User: The target is a bacterial XRE family transcriptional regulator.

Target sequence: MPTSKRPASDARKVFGIRLREARWERDLTLEDVAEKADMNWSYIAQVERGERNVSIDNLAALADAVDMALPDLLQPLPAGTDDQKTQAVSKKKKQTNG

Starting nanobody, numbered sequentially along the chain: EVQLVESGGGLVQTGGSLRLSCTASGSLDSFSVLGWYRQVPGTQYELVAGINRSERKGYEDSVKGRFTISRDNAKNTLYLQMNSLKPEDTGMYYCAGKIAGSPPYSWGQGTQVTVSS

Modelled complex:
């Protein structure tokens, strides 16, 4: 089995963003989620920032704590949002009339 | 489908300010949470700030104290006031909203913010 050198997965960031959205949607604090998920609130903060490799059991517990189905917390960001296909910054084209 | 259009980006010097606007084609109350996201070149997306229906606000640590999210429901507009801007804030800024019970999020086309040193 070759060693996988998969590019850094967006999954941690996606889950973290979706978790934070769901938590904010419900007016829950990190401590609220920690109590429901039986986890440390500082760990959850790191998960929301995409800084942790989270086990699937912990992903499921976090989804339950915010009343979301796990697949919904893994919904990818919209296509074409990475850098705006047109690279609008570089096409700002020398707004300098020179 | 509710559309979002960002505006207010531009070139600004370090220490300067900008106010981004995000105008929705329908009521902002359609969204359970609204947020500003950014992508700095060479990095992954960040959720910069969010506001829910109760107008509770959340911020990414690196912008706390400098950025303020707000909304004007009468104008269907979400704002991001950005003060004390730093070169690290350079990036494409997007507004987006989560619609309860729906996987697709509405996502604007973005507005570029460039902070010169």
């Amino acid at each position: 089995m070759p060693t996988s050198k998969r590019p850094a997965s967006d999954a941690r960031k996606v889950f973290g963003i979706r978790l934070r959205e769901a938590r904010w949607e419900r007016d829950l604090t990190l401590e609220d989620v920690a109590e429901k998920a039986d986890m440390n609130w500082s760990y959850i903060a790191q998960v929301e920032r995409g800084e942790r490799n989270v086990s699937i059991d912990n992903l499921a517990a976090l989804a339950d704590a915010v009343d979301m189905a796990l697949p919904d917390l893994l919904q990818p960001l919209p296509a074409g949002t990475d850098d705006q296909k047109t690279q609008a910054v570089s096409k700002k084209k020398k707004q300098t009339n020179g | 489908e509710v559309q979002l259009v960002e505006s207010g980006g531009g070139l600004v010097q370090t220490g300067g300010s900008l106010r981004l606007s995000c105008t929705a084609s329908g009521s902002l109350d359609s969204f359970s949470v609204l947020g500003w996201y950014r992508q700095v070149p060479g990095t992954q997306y960040e959720l910069v700030a969010g506001i829910n229906r109760s107008e509770r606000k959340g911020y990414e640590d690196s912008v706390k104290g400098r950025f303020t999210i707000s909304r004007d429901n009468a104008k269907n507009t979400l704002y991001l006031q950005m003060n004390s801007l730093k070169p690290e804030d350079t990036g494409m800024y997007y507004c987006a909203g989560k619609i309860a019970g729906s996987p697709p999020y509405s996502w604007g086309q973005g507005t570029q913010v460039t902070v010169s040193s």

All structures and binding changes here are a computer model's predictions, not measurements.

What does Y59→G in the binder's CDR2 do?

Expert: The variant ranks worse than the start. Y59 only grazes the target's W24, yet with glycine the model cannot place the binder reliably. The ring may help support the binder's own surface.

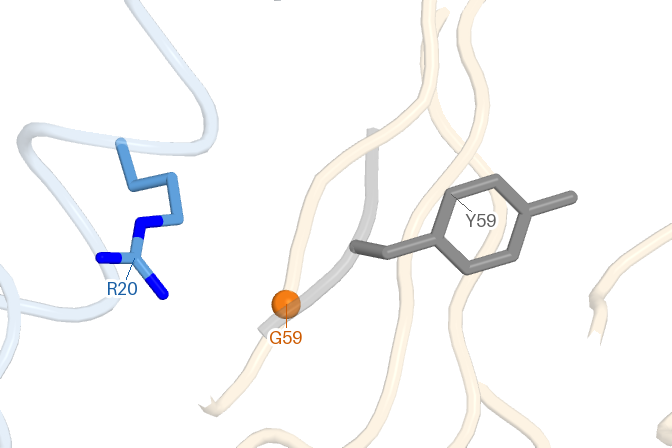
Y59→G near the target's R20, with the old side chain gray, the new one orange and target residues blue. Dashes in these pictures mark polar contacts in a single prediction; some don't hold up in repeat predictions, and the text doesn't count them.

User: What about N52→K in CDR2 with Y105→N in CDR3?

Expert: Predicted affinity falls sharply. In the starting design, N52 hydrogen-bonds to the target's W24 backbone and D27, and Y105 to its E21. The variant has no dependable pose, and either swap could be responsible.

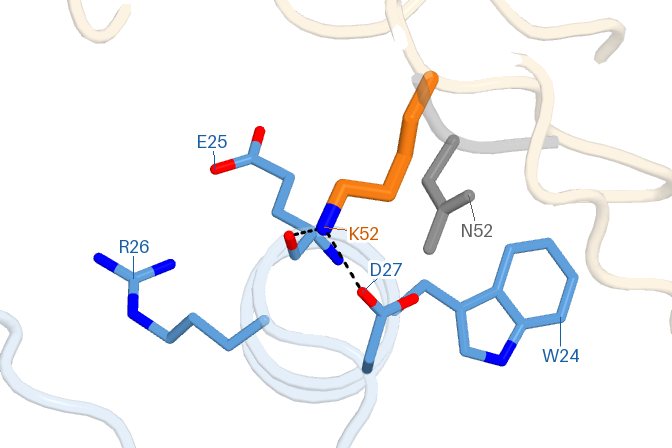
N52→K beside the target's W24, E25, R26 and D27.

User: And Y105→H alone?

Expert: It ranks about level with the start, which remains the running best. Histidine gives up the hydrogen bond to the target's E21 and just brushes P78, so that bond looks dispensable.

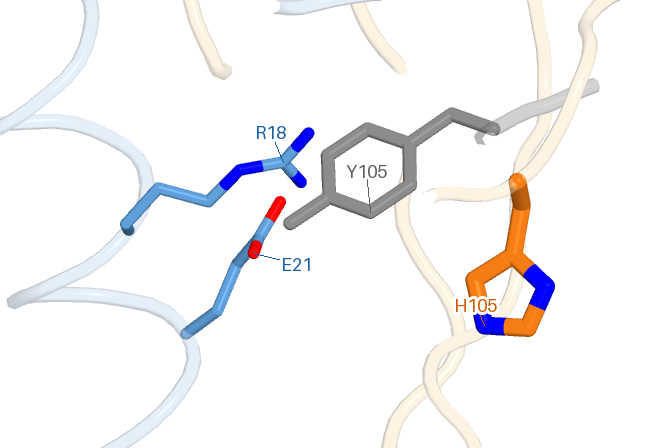
Y105→H with the target's R18 and E21.

User: How does V33→D in CDR1 fare with Y105→G?

Expert: This is expected to be a much weaker binder, with no trustworthy placement. V33 rests against the target's E25, where aspartate would bring two negative charges together. Glycine could also loosen CDR3, so the cause is unresolved.

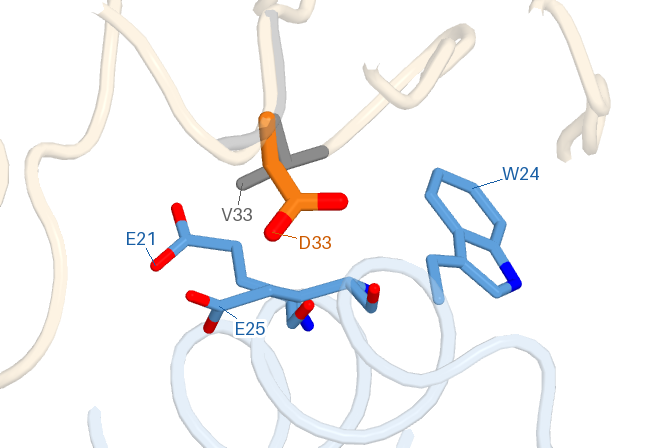
V33→D, laid onto the earlier design's pose, with the target's E21, W24 and E25.

User: What happens with N52→H?

Expert: It is predicted to weaken binding greatly, leaving the pose uncertain. Asparagine's small amide reaches both the W24 backbone and D27 on the target, and a bulkier ring probably cannot match that geometry.

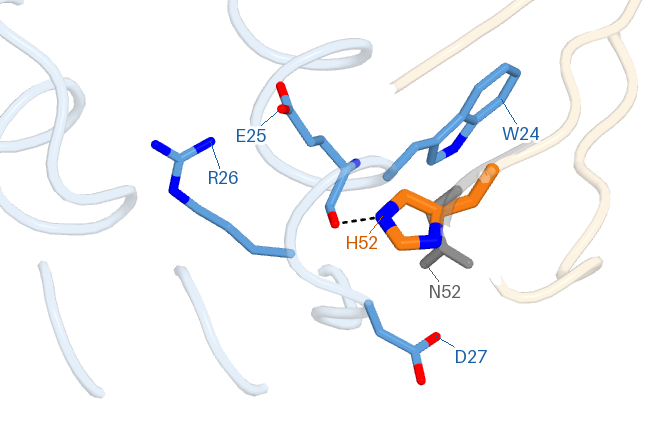
N52→H beside the target's W24, E25, R26 and D27.

User: And Y105→S?

Expert: Predicted affinity rises, making this the running best. Serine loses the hydrogen bond to the target's E21 and has no lasting contact of its own. However, the binder's K98 and P104 now lie against E21, and its P103 against R18. The smaller side chain may let CDR3 settle closer.

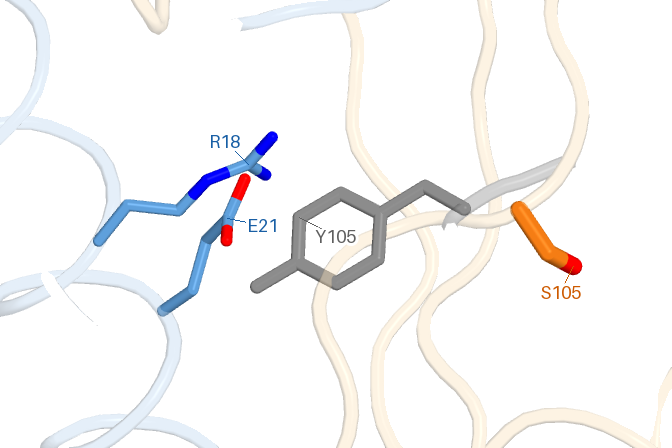
Y105→S with the target's R18 and E21.

User: With serine kept, what does P103→I in CDR3 do?

Expert: Predicted affinity hardly moves, so proline stays. Isoleucine keeps the contact with the target's Q75 but trades R18 for D72, while the binder's K98 slips off E21. The gains and losses appear to cancel.

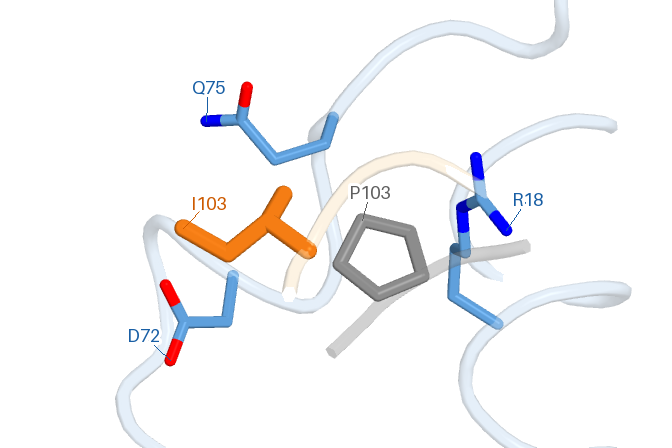
P103→I among the target's R18, D72 and Q75.

User: What about N52→K with P104→H in CDR3?

Expert: The pair ranks far worse than the running best, and the model finds no convincing pose. It replaces both the amide that bonds to the target's W24 backbone and D27, and the proline lying against E21. The earlier histidine result makes position 52 a suspect, though P104→H may contribute.

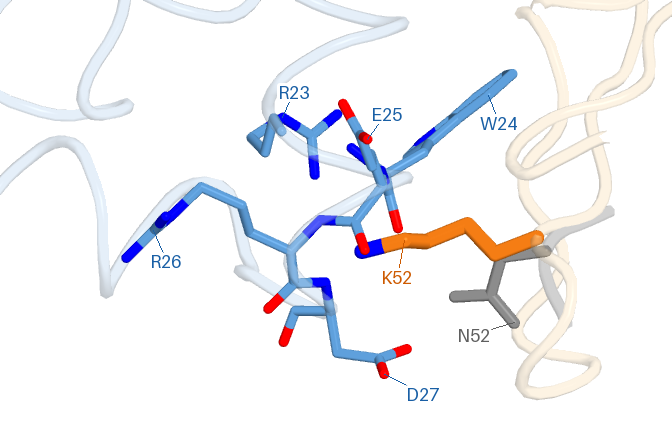
N52→K, laid onto the earlier design's pose, with the target's R23 through D27.

User: How about S32→Q in CDR1 and G50→S in CDR2?

Expert: Predicted affinity drops steeply, and the binder's placement becomes unclear. S32 nestles against the target's E25 and hydrogen-bonds to it, while G50 lightly touches W24. Both swaps add bulk, so either might crowd this helix.

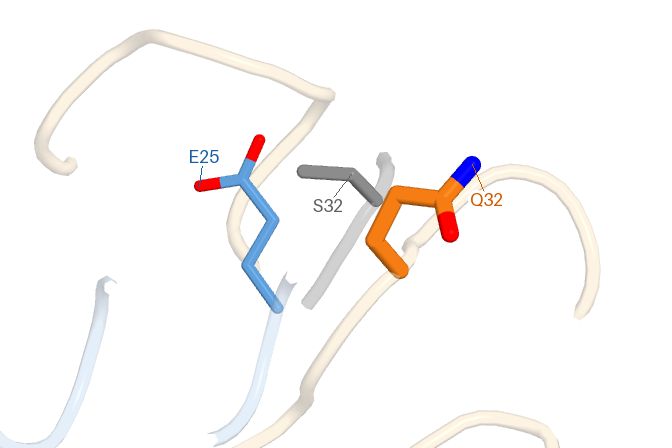
S32→Q next to the target's E25.

User: And S32→Y with G58→L in CDR2?

Expert: A much weaker binder is expected, without a reliable pose. Tyrosine would hold its hydroxyl much farther out than the serine that bonds to the target's E25. Leucine adds a side chain where G58 skims W24. Their effects cannot be separated.

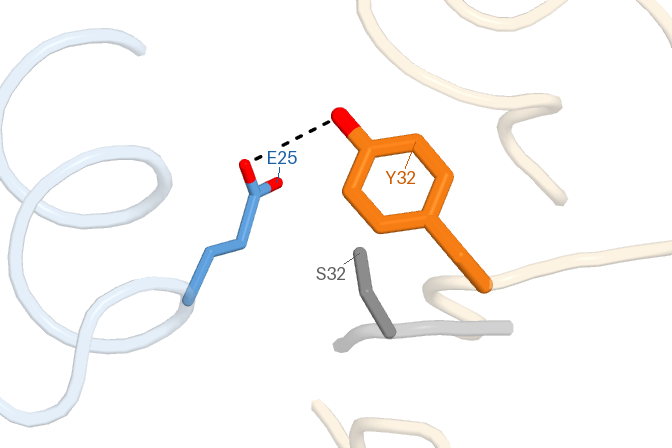
S32→Y next to the target's E25.

User: What do R56→K and K57→T in CDR2 do?

Expert: Together they are predicted to strengthen binding, and both join Y105→S in the running best. K56 still lies against the target's D27 but lacks arginine's salt bridge, and position 57 makes no stable contact either way. The binder also loses the N52 hydrogen bond to D27 and the K98 contact with E21. These contacts do not explain the gain.

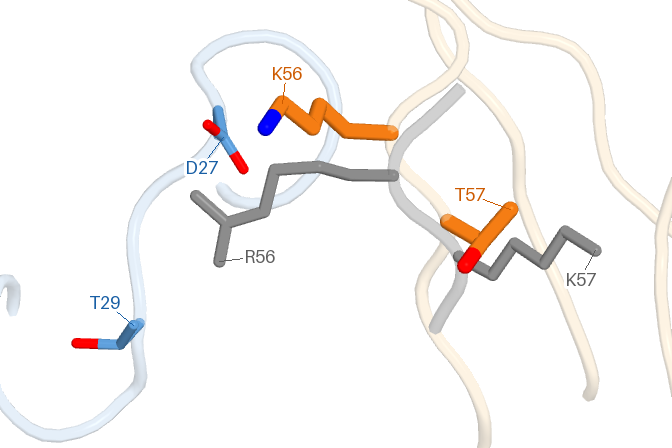
R56→K and K57→T near the target's D27 and T29.

User: What about A100→I in CDR3?

Expert: It ranks worse than the running best. Alanine has no regular contact with the target, and isoleucine only grazes E25. A greasy branch may be unwelcome beside that carboxylate, but the contacts offer little explanation.

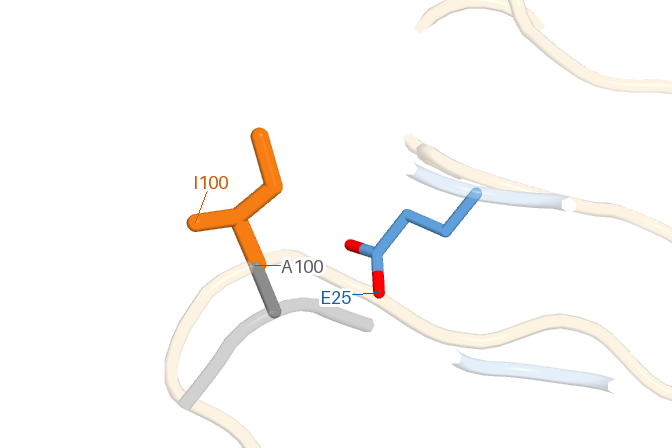
A100→I near the target's E25.

User: And G50→F?

Expert: Predicted affinity falls a long way, and no credible pose emerges. The binder's G50 sits just within reach of the target's W24. A phenyl ring probably takes up room that the tryptophan needs.

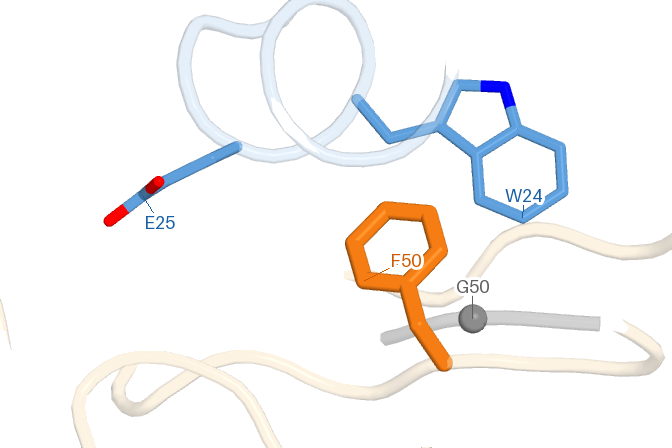
G50→F beside the target's W24 and E25.

User: How does V33→L fare with S102→T in CDR3?

Expert: The variant is expected to be a much stronger binder, and both swaps enter the running best. Valine touches only the target's E25, whereas leucine spans E21, W24 and E25, although the binder's L47 loses contact with I17. Its longer hydrocarbon plausibly fills space against the indole and the glutamates' carbon stems. Position 102 has no persistent contact before or after, so leucine is the likelier cause, but it is not tested alone.

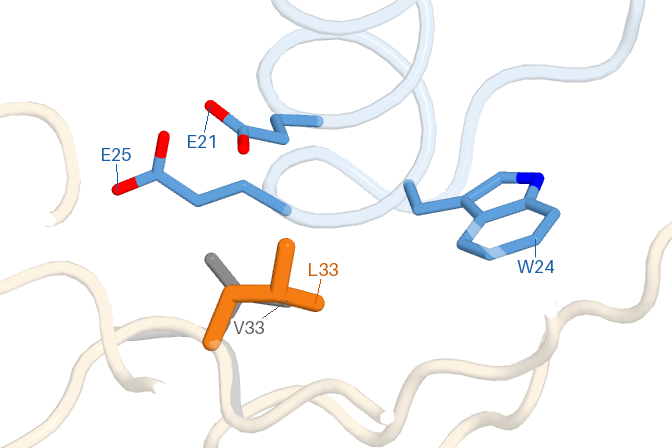
V33→L against the target's E21, W24 and E25.

User: What about S30→V in CDR1 and I99→Y in CDR3?

Expert: The ranking is essentially unchanged, and neither is kept. Neither position engages the target, with old or new side chains. Elsewhere, the binder's Y37 gains contact with the target's L77, while P104 loses a backbone hydrogen bond to R18.

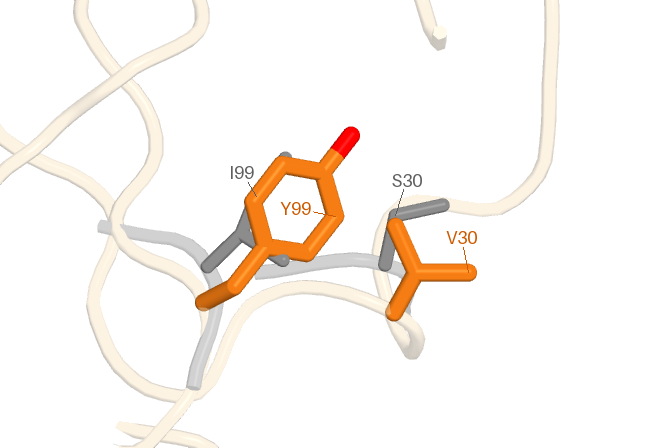
I99→Y and S30→V, with no target residue close enough to draw.

User: And R53→T in CDR2 with P103→I?

Expert: Predicted affinity holds about steady, so the running best stands. Position 53 stays off the target. Isoleucine keeps proline's contacts with the target's R18 and Q75 and adds D72, but the extra contact brings no evident benefit.

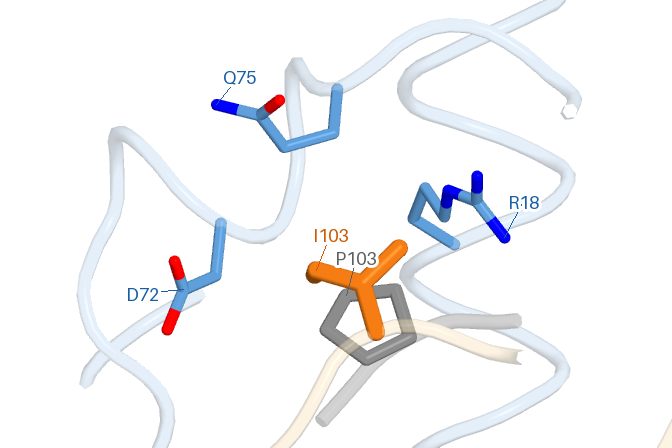
P103→I with the target's R18, D72 and Q75, the old binder laid onto the new pose.

User: What do D29→L in CDR1 and S54→A in CDR2 do?

Expert: They rank about the same as the running best and are not carried forward. Neither position holds on to the target before or after, which may be why losing these polar groups matters little.

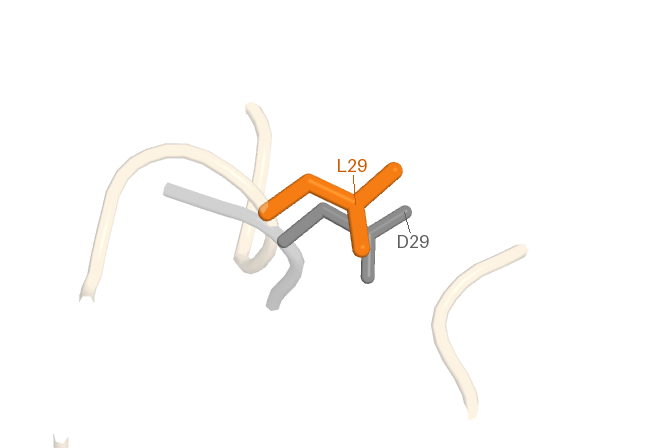
D29→L, with no target residue near enough to show.

User: How about S32→M with N52→D?

Expert: The pair is predicted to weaken binding severely, with no settled pose. In the running best, S32 hydrogen-bonds to the target's E25, and N52 to the backbone of W24 and E25. Neither new side chain can donate such bonds, and aspartate brings negative charge to an acidic patch. Either swap could account for the loss.

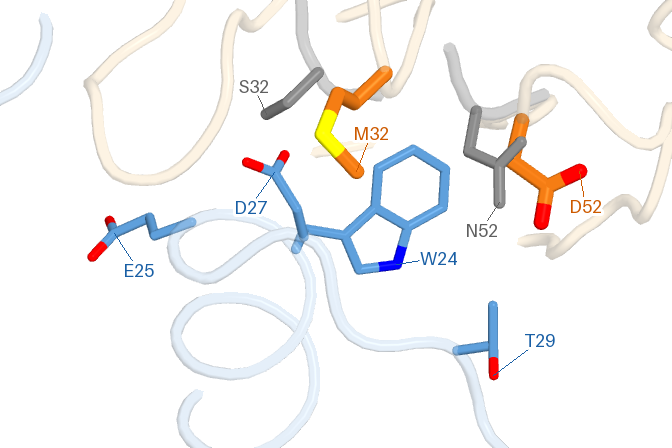
N52→D and S32→M near the target's W24, E25, D27 and T29.

User: Which design is best overall, and what does this target want from a binder?

Expert: The best carries V33→L, R56→K, K57→T, S102→T and Y105→S. It ranks far better than the start, with a confidently predicted interface.

Its sequence: EVQLVESGGGLVQTGGSLRLSCTASGSLDSFSLLGWYRQVPGTQYELVAGINRSEKTGYEDSVKGRFTISRDNAKNTLYLQMNSLKPEDTGMYYCAGKIAGTPPSSWGQGTQVTVSS

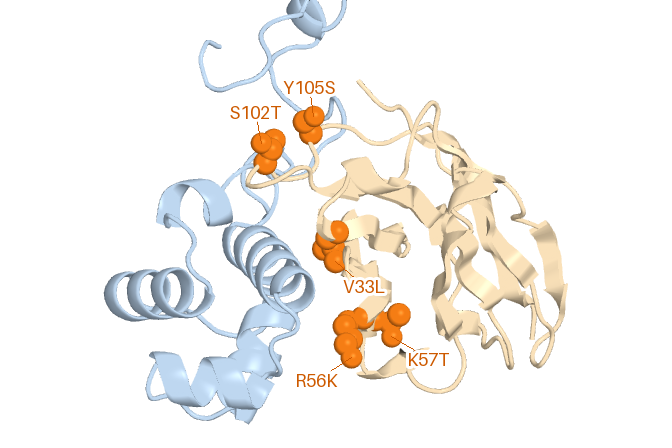
The final complex, with the target pale blue, the binder pale orange and side chains that differ from the start as orange spheres.

The predictions favor a close fit around the target's helical E21, W24 and E25. On the binder, that means a medium-sized hydrophobic residue such as leucine at 33, small hydrogen-bond donors at S32 and N52, and a positive K98 forming a salt bridge with E25, even though the target's R26 is nearby.

The framework contributes too. Y37 hydrogen-bonds to the target's E21, L47 lies against R20, E21 and W24, and the aromatic Y45 and W107 meet L77 and P78, though none of these binder positions is varied. At the edges, K56 touches the target's D27, while P103 and P104 engage R18. Position 103 also accepts isoleucine, and serine is preferred to tyrosine or histidine at 105.

The predictions argue against a ring at 50 or 52, isoleucine at 100 and glycine at 59. Larger side chains at 32 or 58 and acidic ones at 33 or 52 also look risky, although that evidence comes only from paired swaps.